Scientist: The target is a bacterial SET domain-containing protein, and the site is an arginine-rich surface of strands, loops and helical residues.

Target sequence: MTQAAAKTPTRRLQVKRSGVHGRGVYAARHIEAGEVLIEYTGERISWDEALRRHPHDPKQPHHTFYFHIEGGEVIDALYGGNSSRWINHSCDPNCEAEETPEGRVFIKALRDLLPGEELFYDYGLVIDERYTPKLKKQFACYCGSDNCRGTMLAPKR

Starting minibinder, 86 residues: QDNTIKSVKVLVPDEDEIIEVDVEQNKVSIDGKQVFSAANTKYFLVKKDGTVKEIKADDVLDIDGDYLLVLALNENGKVVIIIVVQ

Co-folded model of the target and the binder:
């Protein structure tokens, strides 16, 4: 095989420094709306185990990579996770996380993405506590969207 | 035990794969697969124009565009040099 094929971009996604927080995931080439991009992988654990583990590093409690699955389990992406764990939250996202009936989670583009666009999905974080101003600050959102909620916490139902 | 370079591995990810350099865990991986342990690793960037400079591991997060990695491994299979090639 000639090396001419090695000049073609081969990656859809790239981990880079985020424009909003820490690391982020970016489109490395054009991505079509509806395209499934990456599975959110990790160790599947019970909610009780997730509580026992948290925080993994008490000095950096925001370094927890949990995805809550319908039915009560948690994916802990610190173990066996991939780069999807770096995808940041936005209140006006360009991706969504879809859960299959089997409890697998896939990140899907909501619209066309151009090379260099950072990926975001709405974490939809709901916790079983009263949403005080202090709690909302603990989960502050800096996504910069026009409709930003100011917090990553989703409204309770 | 010799810390000289004994082998070279080129990592070219497929379109669904993401290269991750994890400085805190001293690992280089492709999407959680093909994990290579690193020890006292030096990093270099080869730009499209052919210039070469030493960089820090964290600088990989600031590289725009596609790239591949060239890993130099010692006798124990530890990565001692990483070259980021644009």

Colleague: Every structure and binding outcome here is computed, and none comes from a measurement.

Scientist: Binder loop residue Val23 has no stable contact with the target. Is binding gained or reduced with p.Val23Pro?

Colleague: Gained, in the prediction, so this mutant becomes the reference, the design we edit and compare against. Pro23 only grazes target Arg23, so it may help by stiffening the loop.

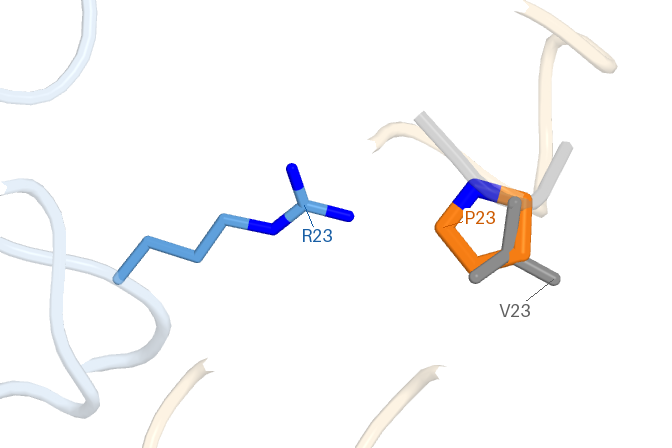
Binder p.Val23Pro beside target Arg23, with the old side chain gray, the new one orange and target residues blue. Only one of the repeated predictions is pictured each time, with dashes for its possible hydrogen bonds; only those that persist from model to model count as bonds in the text.

Scientist: Binder Glu20, in strand 2, forms salt bridges with target Arg23 and Arg85 and hydrogen bonds with Ser83 and Trp86. Does p.Glu20Asp undermine what the reference does well?

Colleague: No, it's predicted to build on it, and we keep it. Asp20 retains only the Arg85 and Trp86 interactions, so contacts don't explain the gain. Perhaps the shorter acid gives up less flexibility on binding.

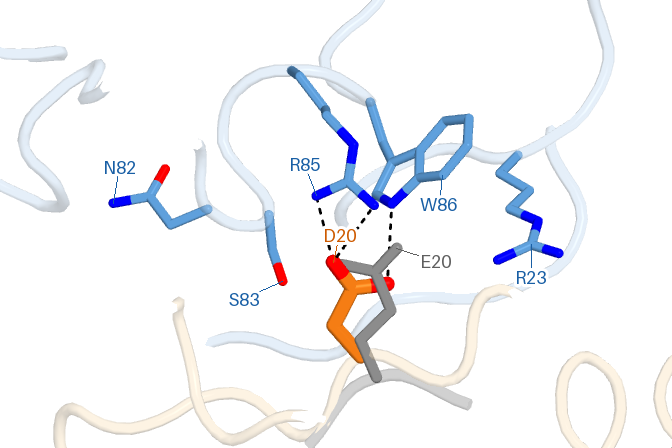
Binder p.Glu20Asp with target Arg23, Ser83, Arg85 and Trp86.

Scientist: Binder loop residue Glu15 pairs backbones with target Arg12 and charges with Arg29. Would p.Glu15Leu be a step backward?

Colleague: Yes, predicted binding worsens greatly. Leu15 loses both interactions and rests against target Thr10, while binder Asp22 meets target Arg23. That packing probably can't replace the polar links.

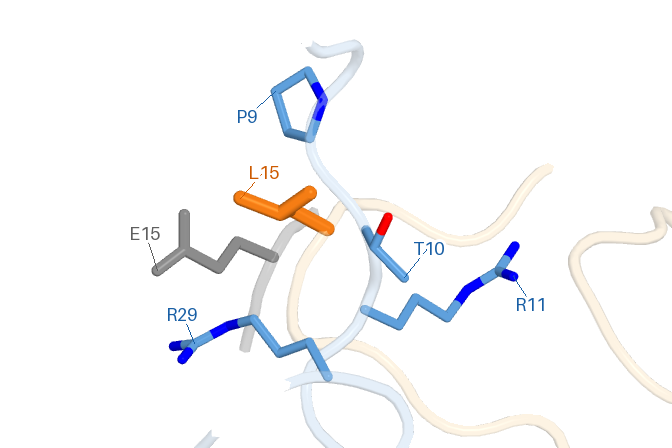
Binder p.Glu15Leu with target Thr10, Arg11 and Arg29.

Scientist: Binder Gly65, in a loop, brushes target Arg11 and Gln14. Is binding gained or reduced with p.Gly65Ile?

Colleague: Sharply reduced, as modelled. Ile65 makes backbone hydrogen bonds with both and leans on Gln14. Despite further gains elsewhere, binder Leu61 loses target Lys16, and binder Asp66 loses target Thr10. A branched side chain may distort this loop.

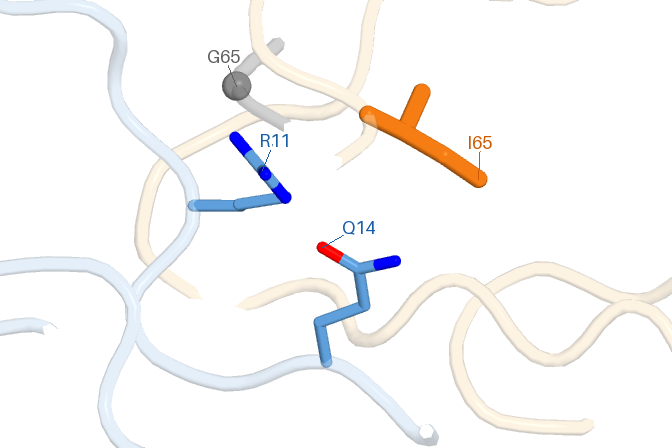
Binder p.Gly65Ile with target Arg11 and Gln14.

Scientist: Binder Tyr67, in that loop, also lightly touches target Arg11 and Gln14. Does p.Tyr67Arg undermine the reference?

Colleague: Yes, predicted binding falls steeply. Arg67 gains a backbone hydrogen bond to Arg11, but brings two positive charges together, and repulsion likely dominates.

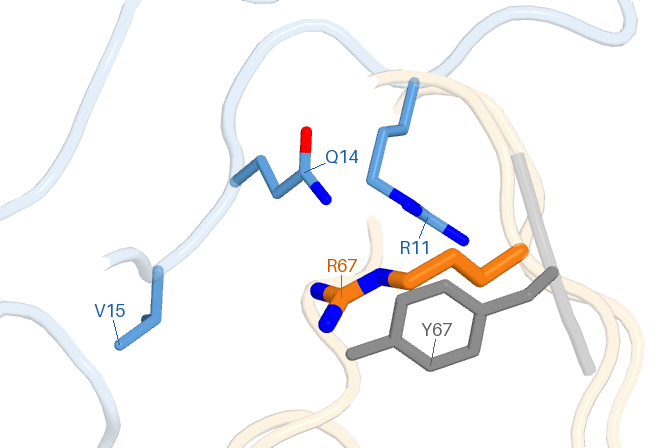
Binder p.Tyr67Arg with target Arg11, Gln14 and Val15.

Scientist: Binder Lys27, in strand 3, sits near the similarly charged target Arg85. Would p.Lys27Tyr be a step backward?

Colleague: Yes, a large one in the prediction, with no reliable bound arrangement. The contacts don't explain why removing an apparent repulsion hurts.

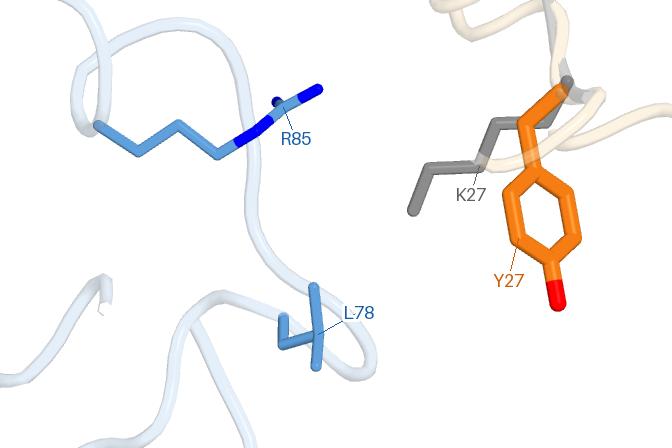
Binder p.Lys27Tyr, laid onto the reference pose, with target Leu78 and Arg85.

Scientist: In the binder's loops, Pro13 rests on target Arg11, Asp31 touches target Asn82 and hydrogen-bonds to Ser83, and Gly32 skims target Gly81. Is binding gained or reduced with p.Pro13Asp, p.Asp31Gln and p.Gly32Tyr together?

Colleague: Greatly reduced, by prediction, and the binder's placement becomes uncertain. Replacing proline and glycine could reshape the loops, but no single substitution can be blamed.

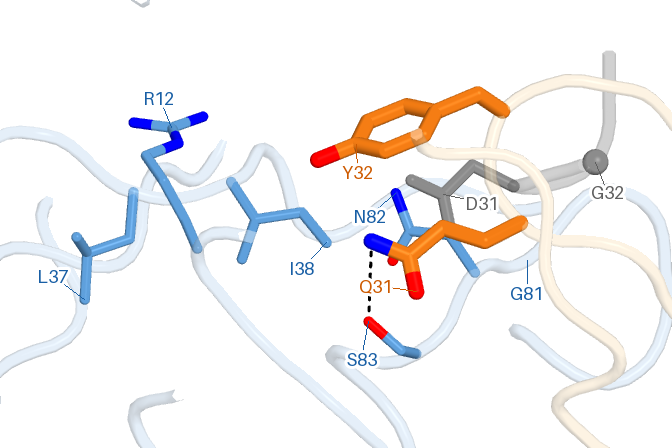
Binder p.Asp31Gln and p.Gly32Tyr with target Gly81, Asn82 and Ser83.

Scientist: Binder loop residue Ile18 nestles against target Leu13 and Ser83. Does p.Ile18Ala undermine that fit?

Colleague: Yes, predicted binding is weaker. Ala18 scarcely reaches target Leu13, Val15 and Ser83, and binder Asp66 loses target Thr10. A methyl group is probably too small for this largely hydrophobic patch.

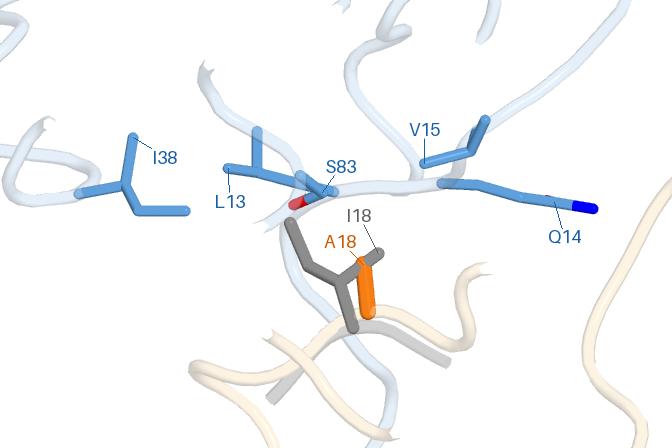
Binder p.Ile18Ala with target Leu13, Val15 and Ser83.

Scientist: Binder Leu61, in helix 1, lies against target Lys16, Arg17 and Arg23, pairing backbones with Arg17. In the binder's loops, Glu17 grazes target Arg11 and Leu13, and Tyr67 grazes target Arg11 and Gln14. Would combining p.Glu17Trp, p.Leu61Asp and p.Tyr67Thr be a step backward?

Colleague: Yes, computed binding is far worse, and no dependable complex emerges. Lost leucine packing is a plausible cause, though this mutant doesn't isolate it.

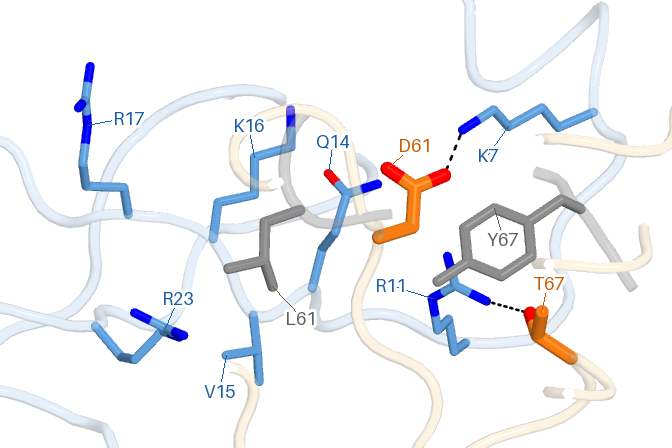
Binder p.Leu61Asp and p.Tyr67Thr with target Arg11, Gln14, Lys16, Arg17 and Arg23.

Scientist: Binder Asp31 touches target Asn82 and hydrogen-bonds to Ser83. Is binding gained or reduced with p.Asp31Ile alone?

Colleague: Much reduced, in the prediction. Ile31 keeps the Asn82 contact, but its side chain can't hydrogen-bond. Binder Asp20 also switches its hydrogen bond from target Trp86 to Ser83, suggesting that Asp31 helps organize a polar network.

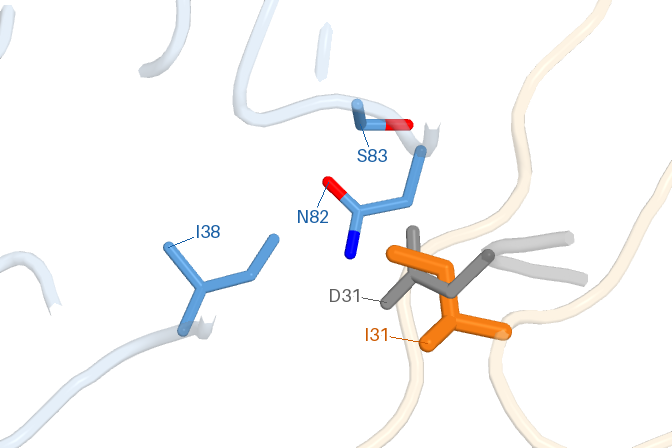
Binder p.Asp31Ile with target Ile38, Asn82 and Ser83.

Scientist: Binder loop residue Asp66 hydrogen-bonds to the backbone of target Thr10 and Arg11. It also packs and hydrogen-bonds with Thr10 itself and forms a salt bridge with Arg11. Does p.Asp66Ile undermine the reference?

Colleague: Yes, severely, as modelled, leaving no trustworthy pose. Isoleucine lacks the carboxylate that probably anchors this loop.

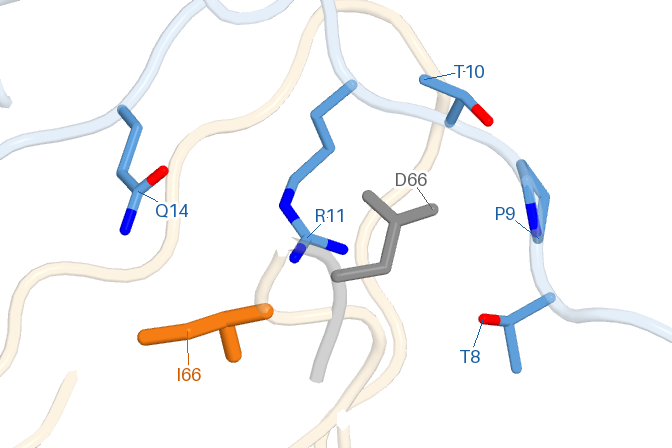
Binder p.Asp66Ile with target Thr10 and Arg11.

Scientist: In the binder's loops, Asp16 forms a salt bridge with target Arg12, Glu17 brushes target Arg11 and Leu13, and Gln34 makes no lasting contact. Would p.Asp16Glu, p.Glu17Lys and p.Gln34Asn together be a step backward?

Colleague: No, a predicted step forward, and this becomes the reference. Glu16 keeps the salt bridge, while Lys17 and Asn34 have no consistent target partner. Binder Asp20 gains a hydrogen bond to target Ser83, and binder Asp66 loses one to target Thr10. Binder Glu15 trades its backbone pairing with target Arg12 for another backbone hydrogen bond to it. The loop may settle better, but no substitution earns individual credit.

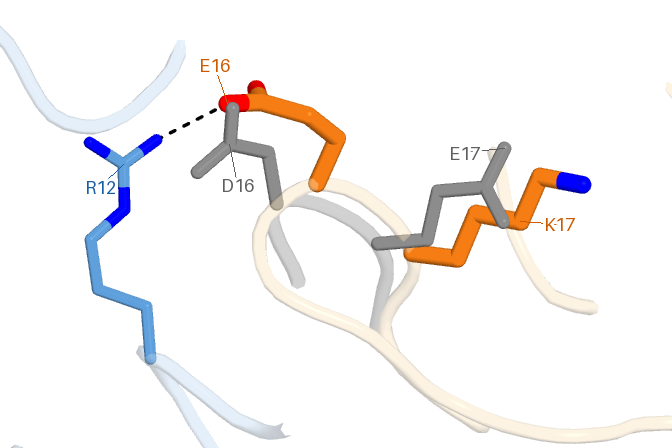
Binder p.Asp16Glu and p.Glu17Lys with target Arg12.

Scientist: Binder loop residue Asp14 just skims target Thr10, Arg11 and Arg12. Is binding gained or reduced with p.Asp14His?

Colleague: Predicted binding is heavily reduced. His14 still skims Thr10 and Arg11, and binder Gly65 gains a backbone hydrogen bond to target Gln14. However, binder Glu15, Asp22 and Glu24 lose links to target Thr10, Trp86 and His63, respectively. The acid may attract nearby arginines even without a salt bridge.

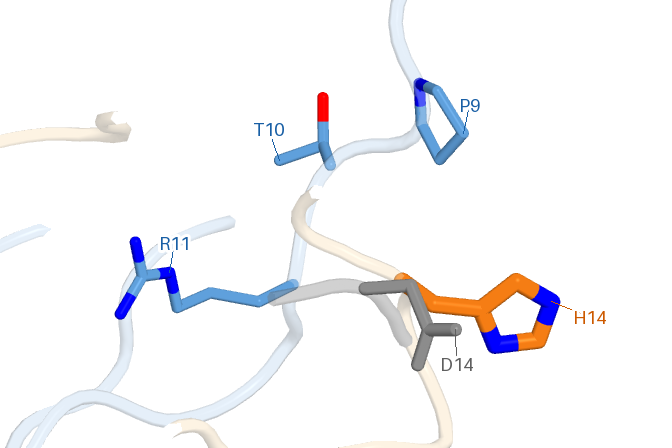
Binder p.Asp14His with target Pro9, Thr10 and Arg11.

Scientist: Binder Asp22, in strand 2, forms salt bridges with target Arg23 and Arg85 and rests on Trp86. Does p.Asp22Tyr undermine that arrangement?

Colleague: Yes, modelled binding is far weaker. Tyr22 offers only a hydrogen bond to Arg85. The binder shifts, gaining contacts with target Val15 and Ser83 but losing some along Thr10 to Arg12. A bulky neutral ring probably can't hold both arginines.

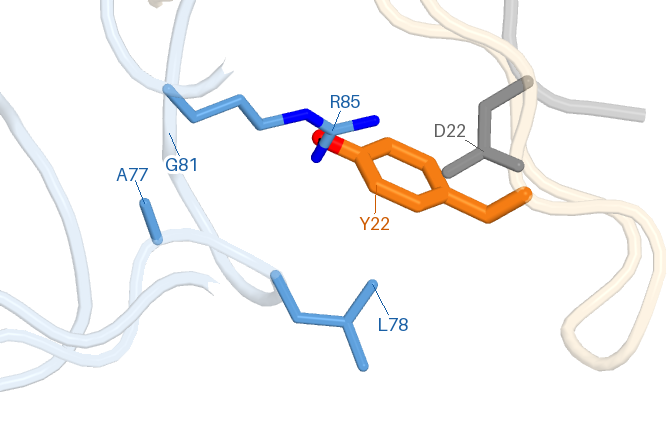
Binder p.Asp22Tyr, with the old binder laid onto the new pose, near target Leu78 and Arg85.

Scientist: Binder Pro23 makes only glancing contact with target Arg23. Would p.Pro23Glu be a step backward?

Colleague: Yes, predicted binding worsens greatly. Glu23 also just grazes Arg23, forming no salt bridge. Proline's advantage over both valine and glutamate suggests that backbone shape matters here.

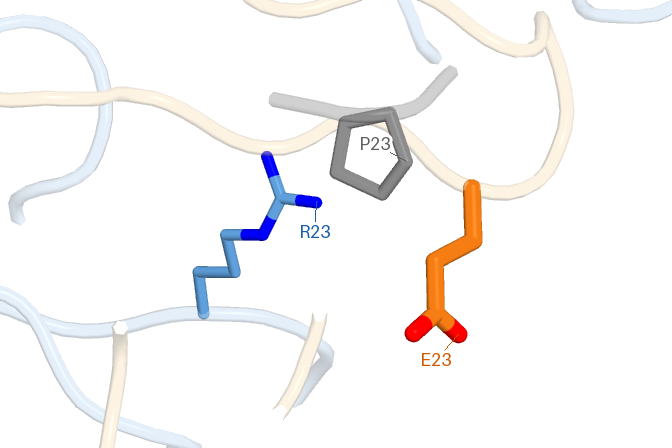
Binder p.Pro23Glu with target Arg23.

Scientist: Which design comes out best overall?

Colleague: The one carrying p.Asp16Glu, p.Glu17Lys, p.Glu20Asp, p.Val23Pro and p.Gln34Asn. It's predicted to bind far better than the start, with a confidently modelled interface.

Final sequence: QDNTIKSVKVLVPDEEKIIDVDPEQNKVSIDGKNVFSAANTKYFLVKKDGTVKEIKADDVLDIDGDYLLVLALNENGKVVIIIVVQ

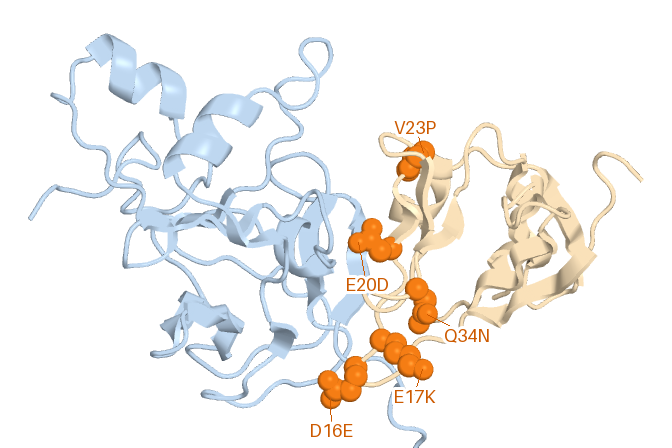
The final complex, with the target pale blue, the binder pale orange and side chains that differ from the start as orange spheres.

Scientist: So what does this target want from a binder?

Colleague: The predictions favor well-placed acids: binder Glu15 at target Arg29, Glu16 at Arg12, the short Asp20 at Arg85, Asp22 between Arg23 and Arg85, and Asp66 at Arg11. Binder Glu24, Asp58, Asp62 and Asp64 add salt bridges that these mutants don't test.

They also favor keeping the binder's Asp14, Lys27 and Asp31, hydrophobic packing from Ile18 and probably Leu61, and the likely loop-shaping Pro23 and Gly65. They argue against replacing anchoring acids with hydrophobic residues, shrinking Ile18, crowding target Arg11 with another arginine, or assuming that any acid near an arginine helps.